User: What surface does this nanobody cover on its target, an ABM domain-containing protein from Gammaproteobacteria?

Target: MTQQQPVTHLAFIRASNGRSAELGVRLRDLLEPSLRAPGCLSFSVQRSQVDADLWLLSGSWSDERAMSGYFASPTLDVFGELVQERVVSSLDLHTFA

Starting nanobody: QVQLQESGGGLVQAGGSLRLSCTTSGFTSLLYIISWFRQAPGEEREFVGEIARLFSYTRYADSVKGRFTISRDNAKNTFYLQMNSLKTEDTAVYYCARRDLSNLDDDEEGFDPWGQGTQVTVSS

This is the structural model for those sequences.
């Protein structure tokens, strides 16, 4: 018997000093590919209203397998670039069901 | 809790190859980096290279670039350090350590846990 339960992820991403505008452009480029990913119910990119360096990516997925598949997809390769180029100073991920 | 265990160390002739493994357990998050370090007797610990668990990211120290390759097998919860064209100066105890991505500063304070280490000895 297969259980199917929607899940949500919240990714808090902090820009390195002076890199927030660049980070925003790179993160917003994720919107269209993420919305097209199998099982994506919603996806958004938002910046904190009080901390200009803090960004939030939110995604809702049809089930755990859809979310895990997205995390393994090439769409996330941009995070390797962001780390390599020192555009981000932290990434923090929380998942909810 | 996350635990790391290295294996695959040994004695090898210069010019040879060796593959080290770092097996993880107690996995609770995908948002981490596994870094390899080495330490020869009487020397400070030296960064070798690293790989992210979740996304495509690797980095290598200049001294090993082109000779060493880091990879992962997520099904086995194992990371590999493939060492080719080994030199006597590669002789050291090799460690793997986990870094949480919540702090990306270059300080060694961000690594927990560390493995126990595996000895690699390269003879001429």
């Amino acid at each position: 018997m297969t259980q199917q339960q929607p899940v949500t992820h919240l990714a808090f991403i902090r820009a390195s000093n002076g890199r927030s505008a660049e980070l925003g452009v790179r993160l917003r480029d994720l919107l269209e590919p993420s919305l097209r990913a199998p099982g994506c119910l919603s996806f958004s990119v938002q910046r904190s209203q009080v901390d200009a360096d803090l960004w939030l990516l939110s995604g809702s997925w049809s089930d755990e397998r859809a979310m895990s598949g997205y995390f393994a997809s090439p769409t996330l390769d941009v995070f390797g670039e962001l780390v390599q180029e020192r555009v981000v100073s932290s990434l923090d991920l929380h998942t909810f069901a | 809790q996350v635990q790391l265990q290295e294996s695959g160390g040994g004695l090898v002739q210069a010019g040879g190859s060796l593959r080290l493994s770092c097996t993880t357990s107690g996995f609770t998050s995908l948002l981490y980096i596994i870094s390899w370090f080495r330490q020869a007797p009487g020397e400070e610990r030296e960064f070798v290279g690293e790989i992210a668990r979740l996304f495509s990211y690797t980095r290598y120290a200049d001294s090993v670039k082109g000779r060493f390759t880091i990879s992962r097998d997520n099904a086995k919860n194992t990371f590999y350090l493939q060492m080719n064209s080994l030199k006597t100066e590669d002789t050291a105890v090799y460690y793997c350590a986990r870094r949480d991505l919540s702090n990306l500063d270059d300080d060694e304070e961000g690594f927990d846990p560390w493995g126990q280490g595996t000895q690699v000895t390269v003879s001429s």

Expert: It covers a helical patch and a neighboring strand. In the binder's CDR2, L54, F55 and Y57 lie against the helical side, which includes target F71, F79 and V83. Binder L31 in CDR1, with L101 and L104 in CDR3, follows the target strand from S89 to L93. Numbering is sequential along each chain. All structures and binding effects here are predictions, as none of these nanobodies has been made or assayed.

User: What do D100T and L104V do as a first step?

Expert: Binder D100 has no stable contact, while L104 rests on target V88 and S89, pairing backbones with S89. Together the substitutions are expected to enhance affinity, and this design becomes the incumbent, the best so far. T100 stays free, and the V104 backbone bonds to target R86. Binder S29 and L30 gain hydrogen bonds along target D92 and L93, which may outweigh L101 losing its bond to target L91.

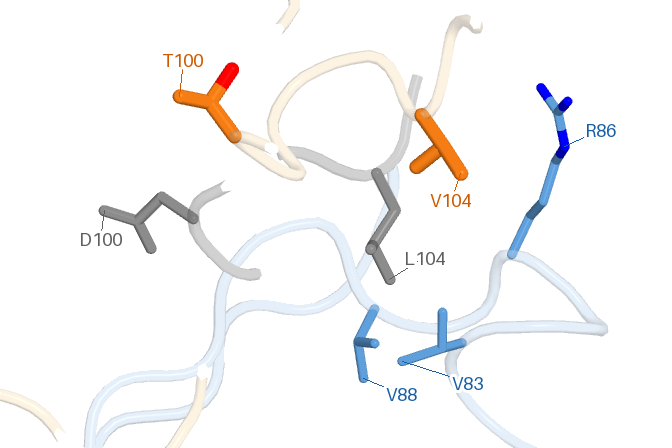
L104V and D100T beside target V83, R86 and V88, with old side chains gray, new ones orange and target residues blue. Here and below, any dashes link polar atoms that lie close in one sampled model; some don't hold up in repeat predictions, and the text doesn't count them.

User: What about S29G with Y57I?

Expert: S29 hydrogen-bonds to target D92 and L93, and Y57 covers target G80, V83 and Q84. The pair is predicted to diminish binding sharply, so the incumbent stays. No reliable pose emerges, though losing both a hydroxyl bond and a broad aromatic face could be the cause.

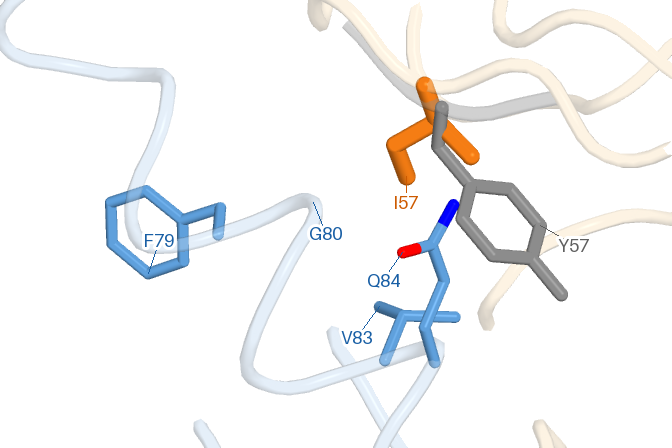
Y57I near target F79, G80, V83 and Q84.

User: And S29F with F55M?

Expert: S29 bonds to the target strand, while F55 nestles among target L76, F79, G80, V83 and L91. This step is expected to reduce affinity greatly. The binder cannot be placed with confidence; flexible methionine may fill that hydrophobic patch less well than a ring, but either substitution could be responsible.

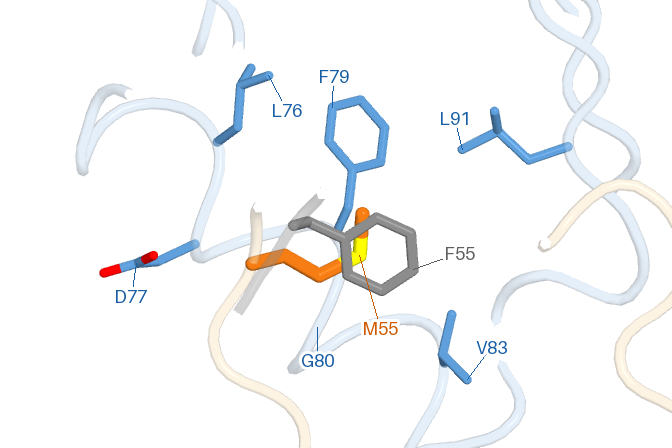
F55M among target L76, F79, V83 and L91.

User: How do S56Y and V104I fare?

Expert: S56 grazes target D77 and G80, and V104 contacts target R86. Predicted binding is essentially unchanged, and the incumbent stands. Y56 remains peripheral, while I104 reaches target V83, V88 and S89. CDR3 regains its starting backbone bonds to the strand as CDR1 loses its own, apparently an even trade.

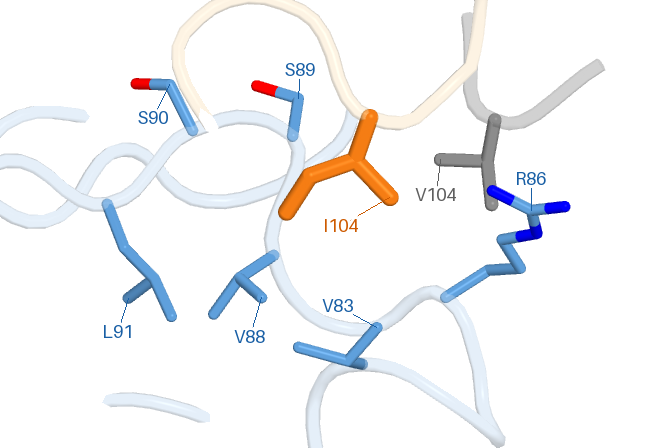
V104I with target V83, R86, V88 and S89.

User: What happens with F55N and S102W?

Expert: F55 occupies the hydrophobic patch, and S102 pairs backbones with target S89. These substitutions are predicted to diminish binding severely, leaving no trustworthy pose. Asparagine is probably too small and polar for the patch, and tryptophan may crowd the strand.

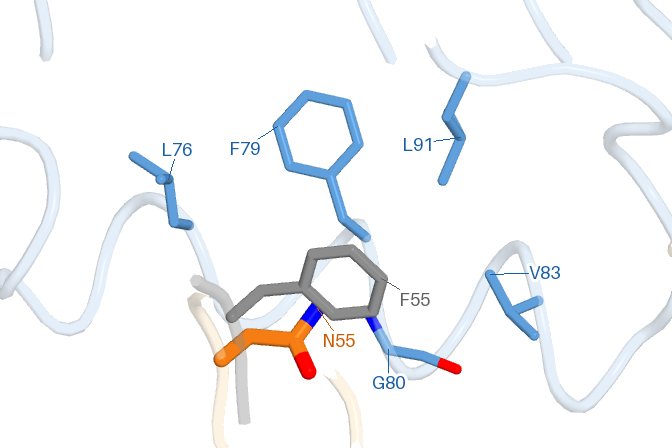
F55N, overlaid on the incumbent's pose, with target L76, F79, V83 and L91.

User: And F55Y with L101I?

Expert: F55 sits in the same patch, and L101 lies along target S89, S90 and L91. The combination is expected to reduce affinity. Y55 keeps the ring's neighbors, while I101 loses target S89. The cost may come from placing a hydroxyl in nonpolar surroundings, or from isoleucine's branching beside the strand.

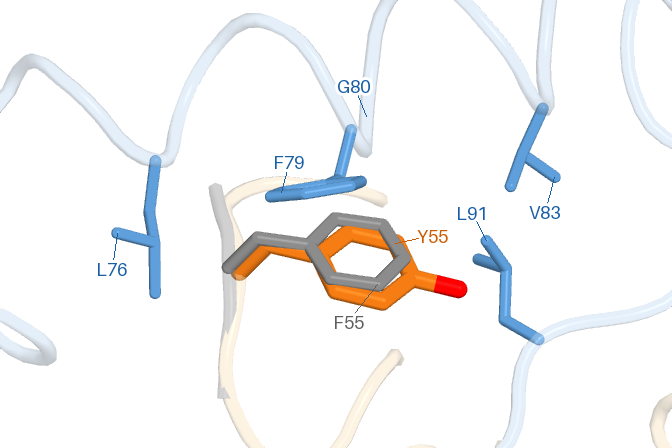
F55Y amid target L76, F79, V83 and L91.

User: What do L30F and L54Q do?

Expert: L30 leans on target L93 and bonds to its backbone, and L54 touches target F71 and L76. Changing both is predicted to diminish binding. F30 has no lasting contact, CDR1's strand bonds vanish, and Q54 keeps only target F71, suggesting poorer hydrophobic coverage. Binder R59 also approaches the similarly positive target R86.

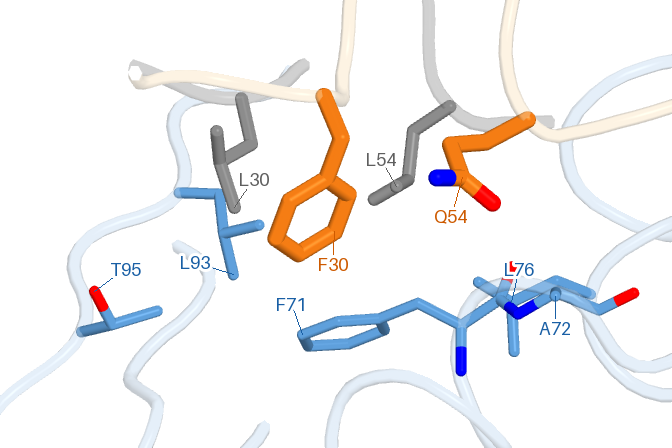
L54Q and L30F near target F71, L76 and L93.

User: What about F55W with V104L?

Expert: F55 spans the hydrophobic patch, and V104 sits against target R86. This step is expected to reduce affinity. The binder shifts, and W55 loses target G80 and V83, perhaps because its ring is too large. L104 gains target V83, V88 and S89, and CDR3 forms strand bonds while CDR1 gives them up.

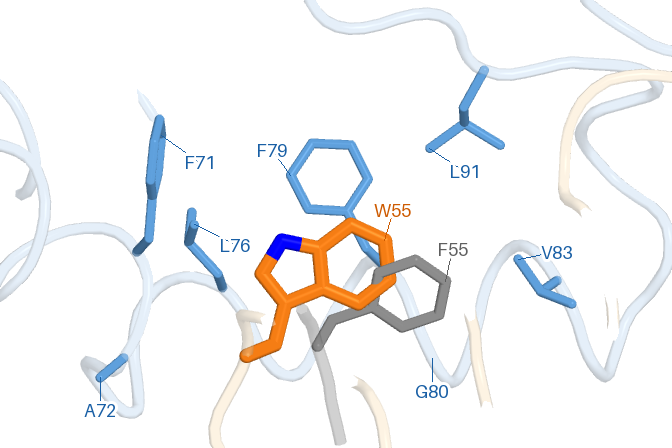
F55W with target L76, F79, V83 and L91.

User: And S29A with L54E?

Expert: S29 bonds to target D92 and L93, while L54 covers target F71 and L76. The substitutions are predicted to diminish binding, so the first step's design remains the incumbent. A29 only skims the strand, and E54 scarcely reaches target F71. A carboxylate likely suits that nonpolar spot poorly, and a new salt bridge from binder D105 to target R86 seems not to compensate.

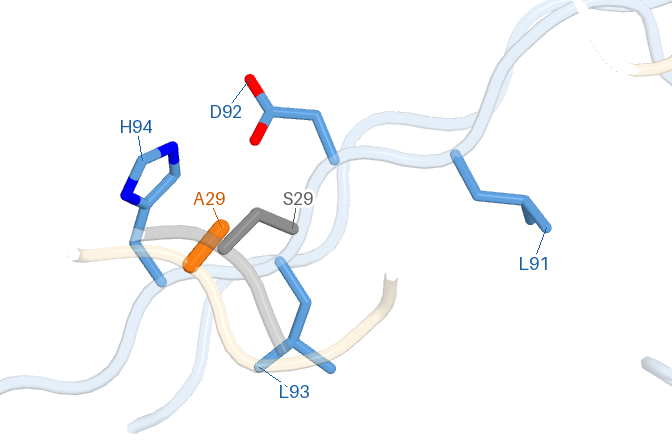
S29A beside target D92, L93 and H94.

User: How about S56R with V104L?

Expert: S56 only brushes target D77 and G80, and V104 contacts target R86. This pair is predicted to boost binding and gives the new incumbent. R56 forms a salt bridge with target D77. L104 settles on target V83, V88 and S89, and CDR3 again gains strand bonds as CDR1 loses them. A similar trade looks neutral with S56Y and V104I, so the salt bridge is a plausible contributor, though neither substitution is isolated.

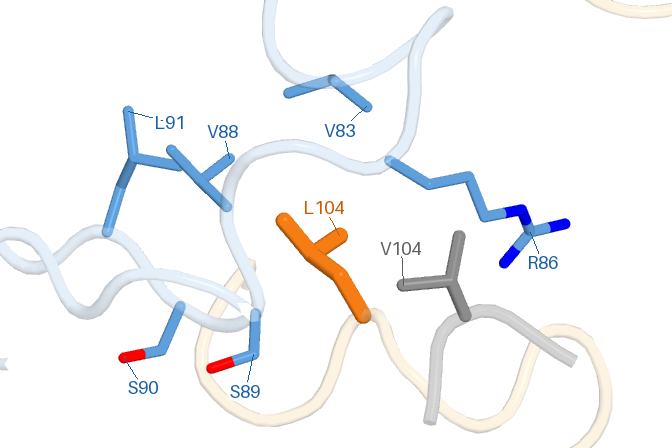
V104L with target V83, R86, V88 and S89.

User: What does F55W do alone?

Expert: In this incumbent, F55 touches target F79, G80 and V83. Tryptophan is expected to reduce affinity greatly. Both W55 and binder Y57 lose target V83, and binder L54 loses target L76, as though the larger ring props CDR2 away from the surface.

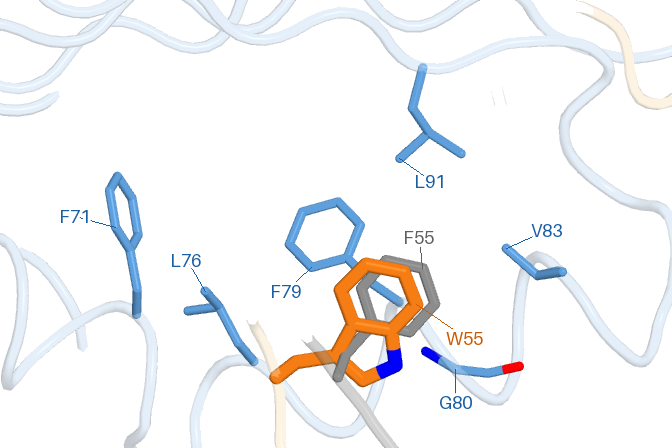
F55W near target L76, F79, G80 and V83.

User: And S29I alone?

Expert: S29 now has no persistent target contact. Isoleucine is expected to enhance affinity and is carried forward. I29 has no stable partner either, but binder L30 gains target F71 and L93, and F55 regains target L91. The effect therefore seems indirect, possibly through the shape of CDR1.

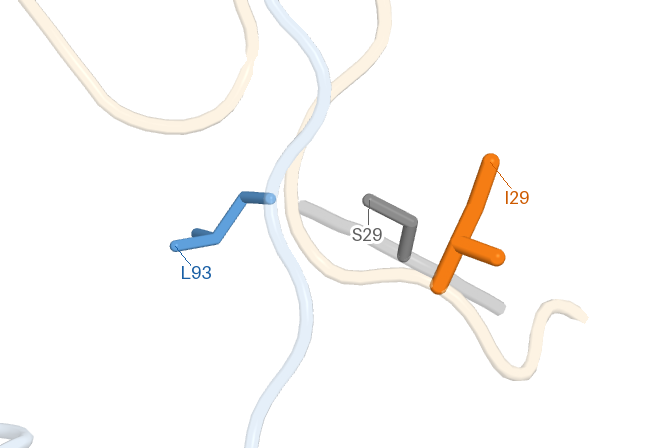
S29I with target L93.

User: What does F55W do with I29 present?

Expert: Here F55 contacts target L76, F79, G80, V83 and L91. Once more the substitution is predicted to diminish binding sharply. W55 merely grazes the patch, and binder L30, L54 and Y57 all lose some packing, again suggesting too much bulk.

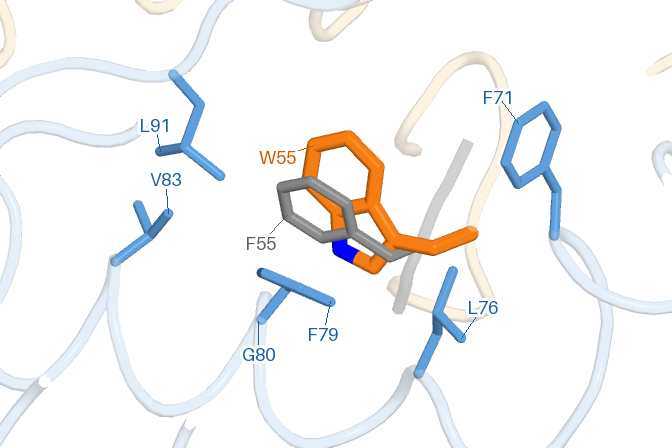
F55W with target F71, L76, F79 and G80.

User: What about F55R and T58V?

Expert: F55 fills the hydrophobic patch, while T58 lightly touches target Q84. The step is expected to reduce affinity severely. Without a dependable pose the reason is uncertain, but burying a charge among nonpolar side chains would likely be costly.

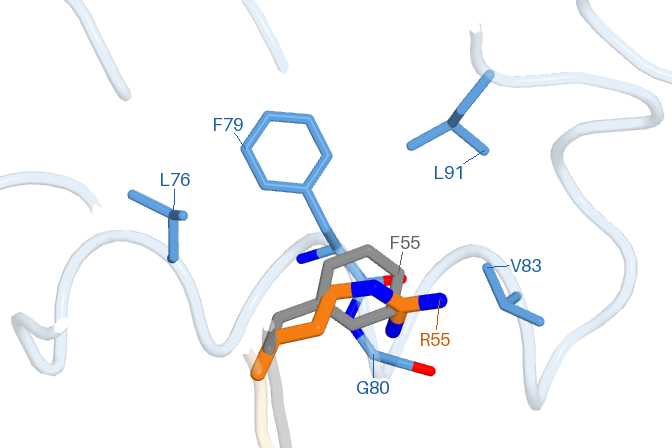
F55R, overlaid on the incumbent's pose, with target L76, F79, V83 and L91.

User: How do Y57M and N103D fare?

Expert: Y57 rests on target V83 and Q84, and N103 just reaches target S89. Together the substitutions are predicted to diminish binding greatly. M57 keeps those neighbors and adds target G80, and D103 stays marginal, so local contacts do not explain the drop. Binder L30, L54 and F55 lose some packing, which hints at wider loosening.

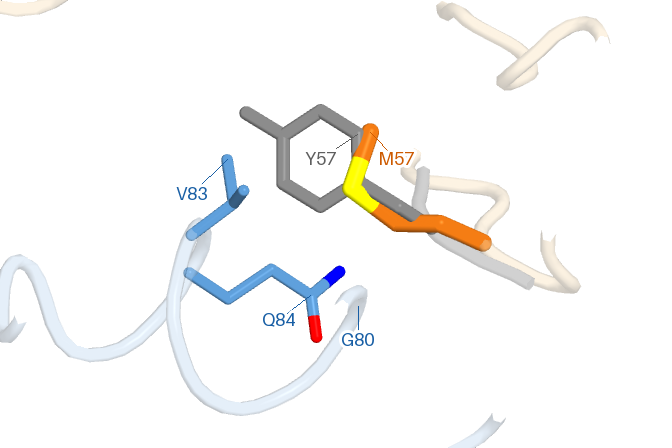
Y57M against target G80, V83 and Q84.

User: And R56L with R59G?

Expert: R56 pairs with target D77, while R59 sits near the like charge of target R86. Replacing both is expected to reduce affinity by a wide margin. L56 hardly meets the target, G59 has no stable contact, and binder L54 and F55 lose some packing. The missing salt bridge, perhaps with added flexibility from glycine, seems to outweigh any relief from repulsion.

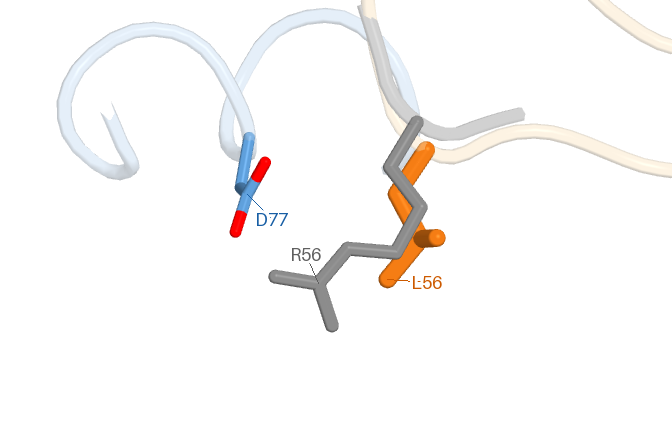
R56L beside target D77.

User: What do I29D and T100S do?

Expert: Neither I29 nor T100 holds a lasting target contact. The pair is predicted to diminish binding. The new residues also stay free, but binder L30 and F55 lose the packing gained with S29I. That fits an indirect role for position 29, although T100S may contribute.

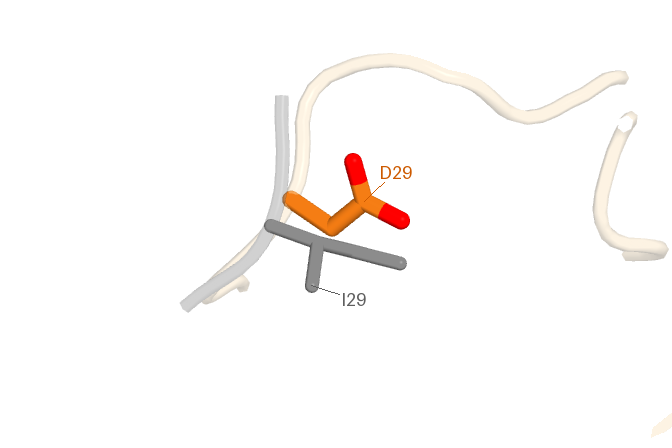
I29D, with no target residue close enough to draw.

User: What happens with F55M and L104M?

Expert: F55 sits in the hydrophobic patch, while L104 rests on target V83, V88 and S89, its backbone bonding to target R86 and S89. The two methionines are expected to reduce affinity sharply, so the incumbent holds. No convincing pose is found. Their flexible side chains may fit these surfaces less snugly, but the effects of the two substitutions cannot be separated.

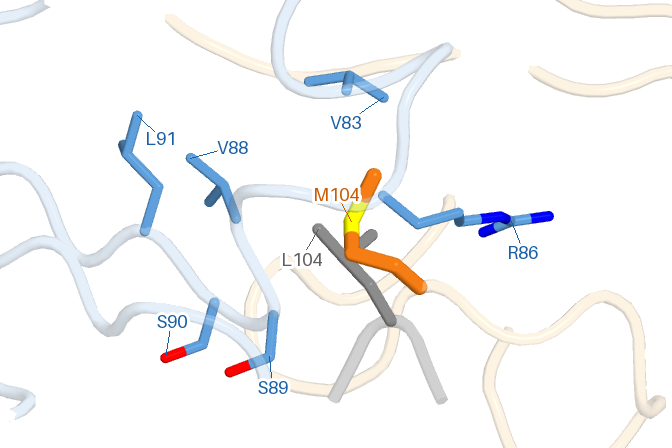
L104M with target V83, R86, V88 and S89.

User: Which design is best overall?

Expert: It is the incumbent carrying S29I, S56R and D100T, with position 104 back to leucine. Relative to the start, these substitutions are expected to enhance affinity greatly, and the modelled interface is confident.

Final nanobody: QVQLQESGGGLVQAGGSLRLSCTTSGFTILLYIISWFRQAPGEEREFVGEIARLFRYTRYADSVKGRFTISRDNAKNTFYLQMNSLKTEDTAVYYCARRTLSNLDDDEEGFDPWGQGTQVTVSS

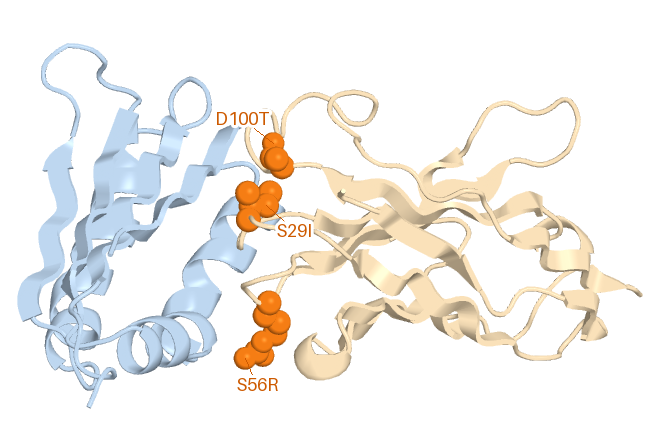
The whole final complex, with the target pale blue, the binder pale orange and side chains that differ from the start as orange spheres.

User: What does this target want from a binder?

Expert: The predictions favor a closely fitted hydrophobic center, with phenylalanine at binder position 55 against target L76, F79, G80, V83 and L91. Every design that replaces it is predicted to bind less well, although only tryptophan is examined alone. Around it they favor leucines at binder 30, 31 and 54 to cover target F71, L76, L91 and L93, tyrosine at 57 over target V83 and Q84, and arginine at 56 facing target D77.

Along the strand, they favor binder L101 and L104, which combine nonpolar packing with backbone bonds to target L91 and S89. Isoleucine at binder 29 appears to help indirectly. The predictions argue against extra bulk at 55, polar or charged groups at 54 and 55, and changes that sacrifice the salt bridge or loosen the packing around the central ring.